# Shaping a nanobody against methionine sulfoxide reductase

The nanobody covered a patch of peptide-methionine (R)-S-oxide reductase where several strands met the surrounding loops. This surface combined nonpolar side chains, a loop rich in proline and glycine, and charged residues along one edge.

Target sequence: MSGKDQVMDQEAARRSEEEWRHCLLPQAYRVLREHGTERPGSSPLNGEKRAGTYHCAGCGAPLFDSVTKFESGTGWPSFFRPVEGAVATTTDRAHGMVRTEVHCASCHGHLGHVFPDGPPPTGMRFCMNGVALRFEPAPDQPAG

Starting nanobody: EVQLVESGGGLVQAGGSLRLSCVASGIILELFLIAWYRQPPGNERDWVATILNDMTNYADSVKGRFTVSRDNAKNTLYLQMNSLEPEDTATYYCWDFLHNIWGQGTLVTVSS

Residues are numbered sequentially along each chain, without an antibody numbering scheme. All structures and outcomes below were predicted by modelling, and none was checked in the laboratory. Each step mutated the incumbent, the best design so far, and was judged against it.

## Step 1: Asn53 to Thr

Changing Asn53 to Thr in the binder's CDR2 made the modelled interface deteriorate sharply. Asparagine had rested against target Val98 and hydrogen-bonded to target Thr100, whereas the mutant could not be placed reliably. Threonine branches close to the backbone and may have fitted poorly among its existing neighbours.

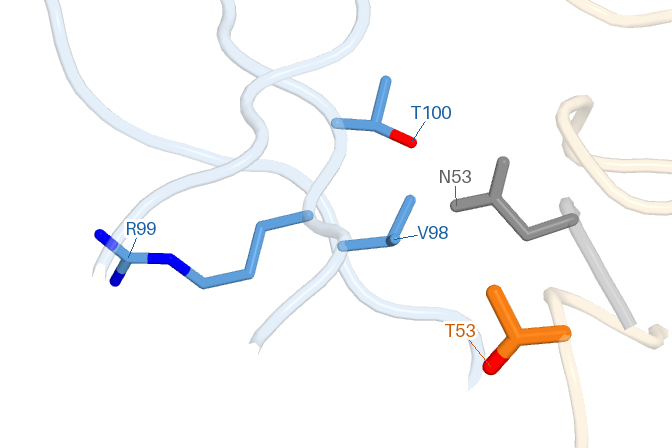
Asn53 to Thr near target Val98, Arg99 and Thr100, with the old side chain in gray, the new one in orange and target residues in blue. Throughout, dashed lines are the polar contacts of just the one model drawn; the text goes by what most predictions agree on, which may be fewer bonds.

## Step 2: Phe97 to Val

The modelled interface improved when CDR3 Phe97 became Val, and this design became the incumbent. The ring had touched target Pro82, Met124 and Phe126; valine kept only Met124. However, binder Leu98 gained a hydrogen bond between its backbone and that of target Gly85, binder Trp95 met target Arg81, and binder Tyr37 settled against target Pro121. Removing bulk probably let neighbouring residues sit closer.

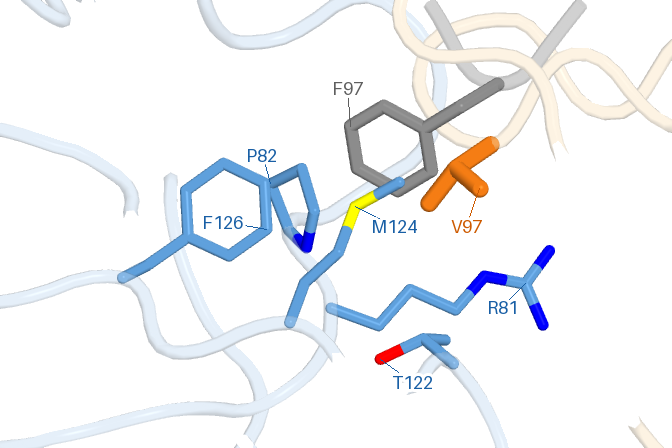
Phe97 to Val beside target Arg81, Pro82, Thr122, Met124 and Phe126.

## Step 3: Asn53 to Thr

Repeated with Val97 in place, Asn53 to Thr again caused a large deterioration in the modelled interface. Asparagine's contacts with target Val98 and Thr100 gave way to an uncertain binding mode, so the change in CDR3 had evidently not helped CDR2 accommodate threonine.

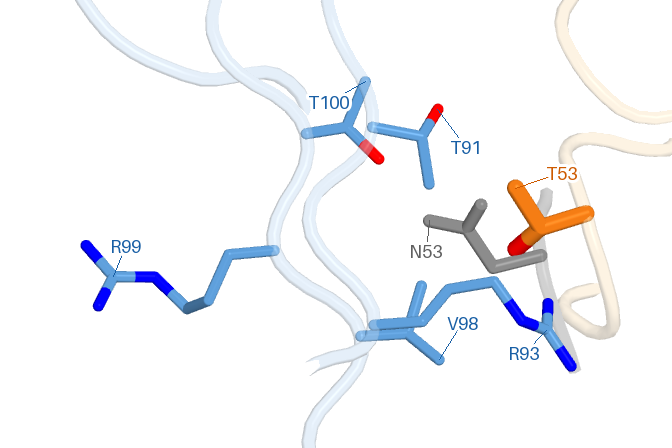
Asn53 to Thr with target Thr91, Arg93, Val98, Arg99 and Thr100.

## Step 4: His99 to Lys

With CDR3 His99 changed to Lys, the modelled interface deteriorated. Histidine had grazed target Glu84 and Gly85, and lysine only grazed Glu84 despite their opposite charges. Binder Val97 gained packing and a backbone hydrogen bond with target Arg81, but binder Trp47 lost its hydrogen bond to the target Thr122 backbone, and binder Leu52 left target Phe115 and Pro116. These distant losses suggested a shift in seating.

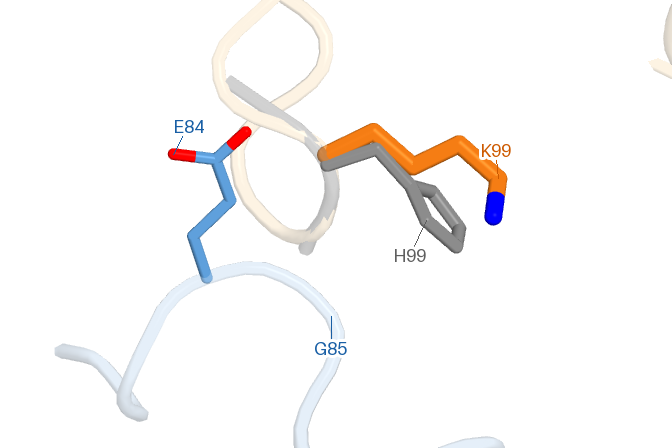
His99 to Lys beside target Glu84 and Gly85.

## Step 5: Leu52 to Phe, Val97 to Phe and Asn100 to Arg

Together, Leu52 to Phe, Val97 to Phe and Asn100 to Arg made the modelled interface deteriorate severely. No dependable complex emerged. Leu52 had lain against target Thr100, Val114, Phe115 and Pro116, Val97 against Met124, and Asn100 against Glu84 with a hydrogen bond to Arg81. Crowding by the rings or repulsion between arginines was plausible, but the causes could not be separated.

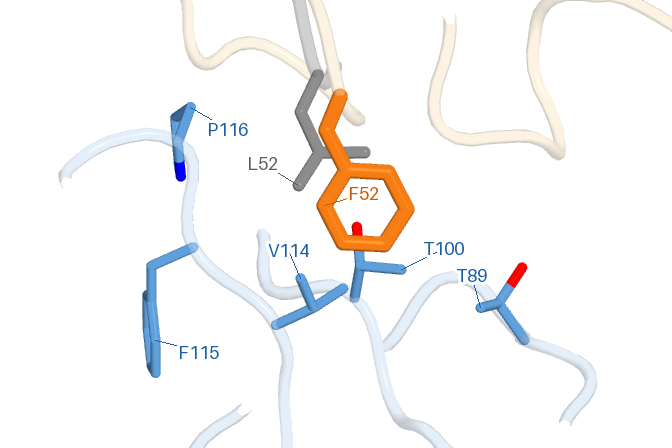
Leu52 to Phe, with the variant overlaid on the earlier design's pose, near target Thr89, Thr100, Val114, Phe115 and Pro116.

## Step 6: Leu98 to Phe

A steep deterioration in the modelled interface followed the CDR3 mutation Leu98 to Phe. The ring kept leucine's contacts with target Pro82 and Phe126 and added Val87, but the backbone hydrogen bond to Gly85 disappeared. Although other packing appeared, binder Trp47 lost its bond to target Thr122, and binder Leu52 left target Phe115 and Pro116. The larger side chain seemed to displace the binder.

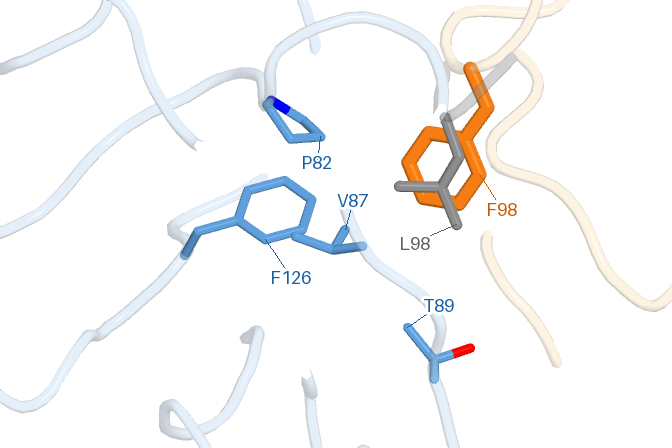
Leu98 to Phe among target Pro82, Val87, Thr89 and Phe126.

## Step 7: Asn57 to His

Replacing CDR2 Asn57 with His caused the modelled interface to deteriorate greatly. Asparagine had hydrogen-bonded to the target backbone at Pro116, Gly118 and Gly123. Histidine merely leaned on Pro116 and Asp117, and binder Trp47 lost contact with target Pro120. A compact amide can both donate and accept hydrogen bonds, and the bulkier ring apparently could not reproduce its geometry.

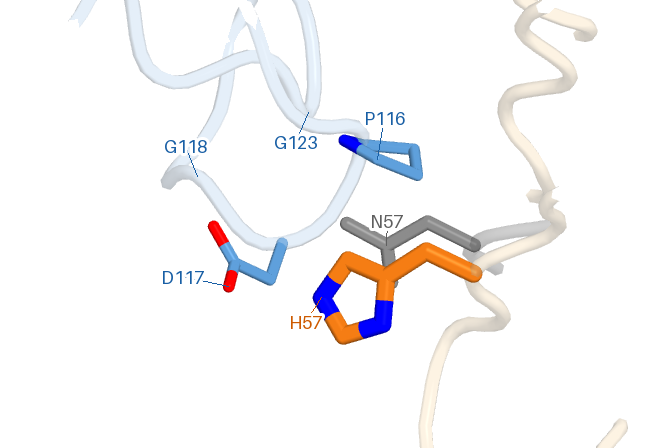
Asn57 to His at target Pro116, Asp117, Gly118 and Gly123.

## Step 8: Met55 to Asn, Thr56 to Val and His99 to Ser

The modelled interface deteriorated substantially on combining Met55 to Asn, Thr56 to Val and His99 to Ser. Methionine had covered target Pro116, which the shorter, polar asparagine scarcely reached. Val56 lost threonine's faint contact with that proline, Ser99 only brushed target Glu84, and binder Tyr37 stopped packing against target Pro121. Reduced nonpolar coverage may have contributed, though no mutation was isolated.

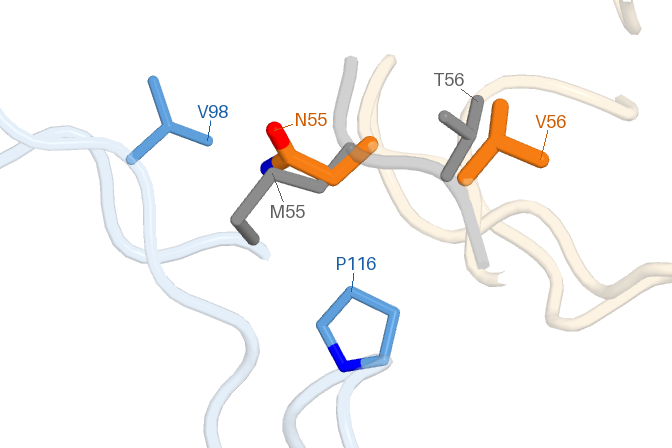
Met55 to Asn and Thr56 to Val near target Val98 and Pro116.

## Step 9: Leu52 to Val, Asn53 to Thr and His99 to Lys

Leu52 to Val, Asn53 to Thr and His99 to Lys jointly improved the modelled interface, and all were carried forward. Val52 retained target Val114 and Pro116 while giving up Thr100 and Phe115. Thr53 reproduced asparagine's packing on target Val98 and hydrogen bond to Thr100, and Lys99 remained marginal near target Glu84.

The mutations at 53 and 99 had each been unfavourable alone. A smaller neighbour at 52 may have made room for threonine, although the contacts themselves did not explain the gain.

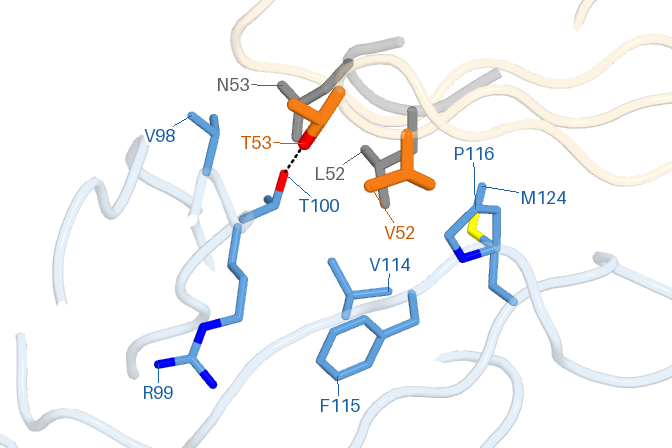
Leu52 to Val and Asn53 to Thr with target Val98, Arg99, Thr100, Val114, Phe115, Pro116 and Met124.

## Step 10: Lys99 to His

Reverting Lys99 to His left the modelled interface essentially unchanged, and the incumbent kept lysine. Either side chain only skimmed target Glu84. This suggested that the preceding gain came from the CDR2 pair.

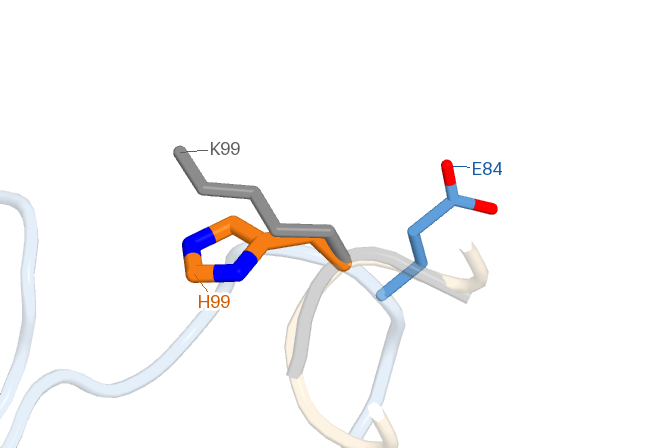
Lys99 to His beside target Glu84.

## Step 11: Leu33 to Gln, Met55 to Leu and Thr56 to Ile

Under Leu33 to Gln, Met55 to Leu and Thr56 to Ile, the modelled interface deteriorated drastically, leaving the binder's position uncertain. CDR1 Leu33 had nestled against target Val114, Met124 and Phe126, while Met55 covered Pro116 and Thr56 grazed it. Burying a polar amide in that nonpolar cluster could have been costly, but the CDR2 mutations might also have mattered.

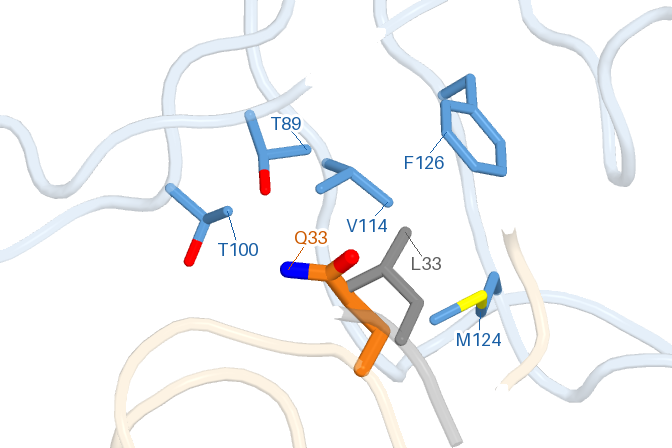
Leu33 to Gln near target Thr89, Thr100, Val114, Met124 and Phe126.

## Step 12: Leu33 to Gly, Thr50 to Leu and Leu98 to Ser

Leu33 to Gly, Thr50 to Leu and Leu98 to Ser brought a major deterioration in the modelled interface, with no credible docking arrangement. Both original leucines had contacted target Phe126, and their small replacements offered little nonpolar surface. Leu50 also lacked the hydroxyl of threonine, which had hydrogen-bonded to the target Thr122 backbone. Any of these losses could have contributed.

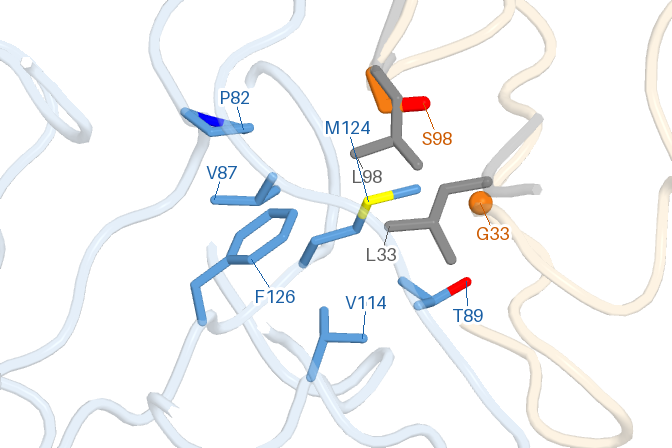
Leu98 to Ser and Leu33 to Gly, overlaid on the earlier design's pose, near target Pro82, Val87, Thr89, Val114, Met124 and Phe126.

## Step 13: Thr50 to Asp, Asn57 to Arg and Asn100 to Asp

The modelled interface deteriorated heavily with Thr50 to Asp, Asn57 to Arg and Asn100 to Asp. The complex could not be predicted with confidence. Thr50 and Asn57 had bonded to the backbone of the target's proline-rich loop, and Asn100 had rested on target Glu84. Buried charge, excess length or repulsion from the glutamate might have been responsible.

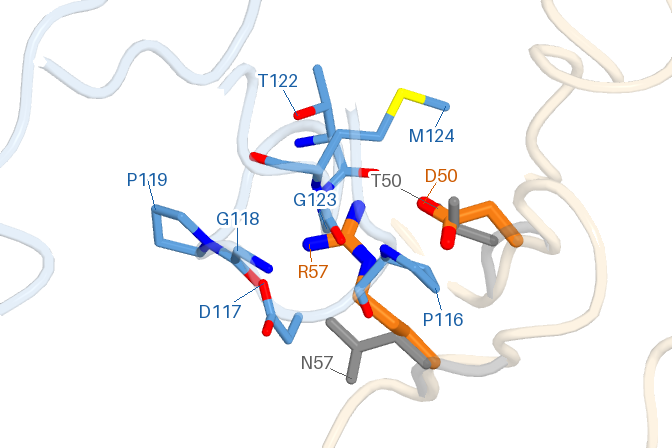
Asn57 to Arg and Thr50 to Asp, overlaid on the earlier design's pose, beside target Pro116, Asp117, Gly118, Pro119, Thr122, Gly123 and Met124.

## Step 14: Ile34 to Pro

Mutating CDR1 Ile34 to Pro improved the modelled interface and gave a new incumbent. Isoleucine had made no consistent target contact, and proline only brushed target Met124. Meanwhile, binder Val52 gained packing on target Thr100, and binder Val97 on target Arg81. Proline restricts the backbone, so it may have acted indirectly by positioning nearby residues.

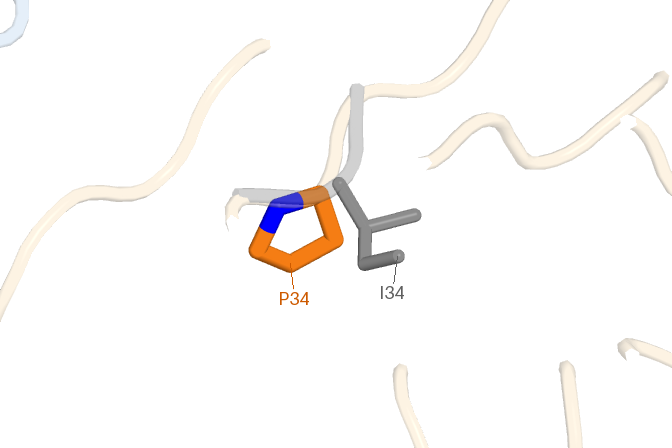
Ile34 to Pro, with no target residue close enough to be drawn.

## Step 15: Ile28 to Ser

Ile28 to Ser in CDR1 made no appreciable difference to the modelled interface and was not retained. Neither residue engaged the target consistently, which probably explained the indifference.

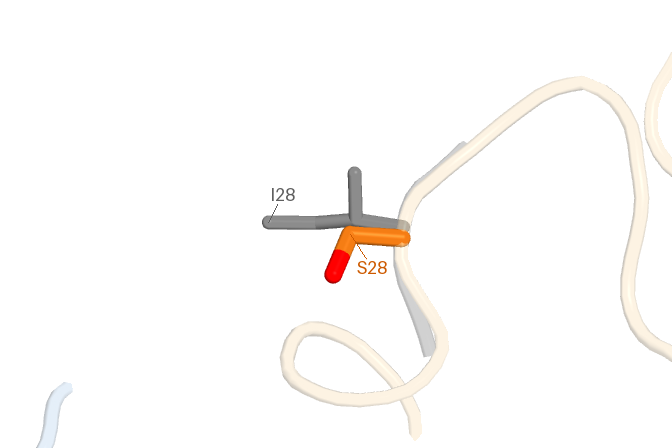
Ile28 to Ser, with no target residue near enough to appear.

## The resulting design

The best design came from step 14 and carried Pro34, Val52, Thr53, Val97 and Lys99. Its interface was confidently modelled and greatly improved over the start.

Final nanobody: EVQLVESGGGLVQAGGSLRLSCVASGIILELFLPAWYRQPPGNERDWVATIVTDMTNYADSVKGRFTVSRDNAKNTLYLQMNSLEPEDTATYYCWDVLKNIWGQGTLVTVSS

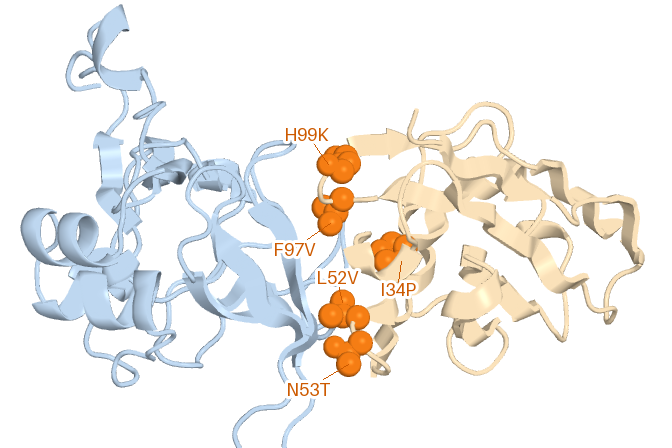
The final complex, with the target in pale blue, the binder in pale orange and side chains differing from the start as orange spheres.

## What this target wanted from a binder

The predictions favoured modestly sized nonpolar side chains over target Val114, Met124 and Phe126, supplied by binder Leu33, Val52, Val97 and Leu98. Phenylalanine was less suitable at 97 and 98, where it seemed to obstruct the backbone bond to target Gly85.

Along the target's proline-rich loop, the favoured designs kept packing from binder Trp47 and Met55, and hydrogen bonds to the target backbone from Tyr37, Trp47, Thr50 and especially the small amide of Asn57. Binder Thr53 served target Val98 and Thr100, but was favoured only alongside Val52. Pro34 appeared to help indirectly, and neutral Asn100 met target Glu84.

The models argued against extra bulk at 57, 97 and 98. Less certainly, because those mutations came in groups, they also discouraged polar or tiny replacements for the contacting leucines and new charges at 50, 57 and 100.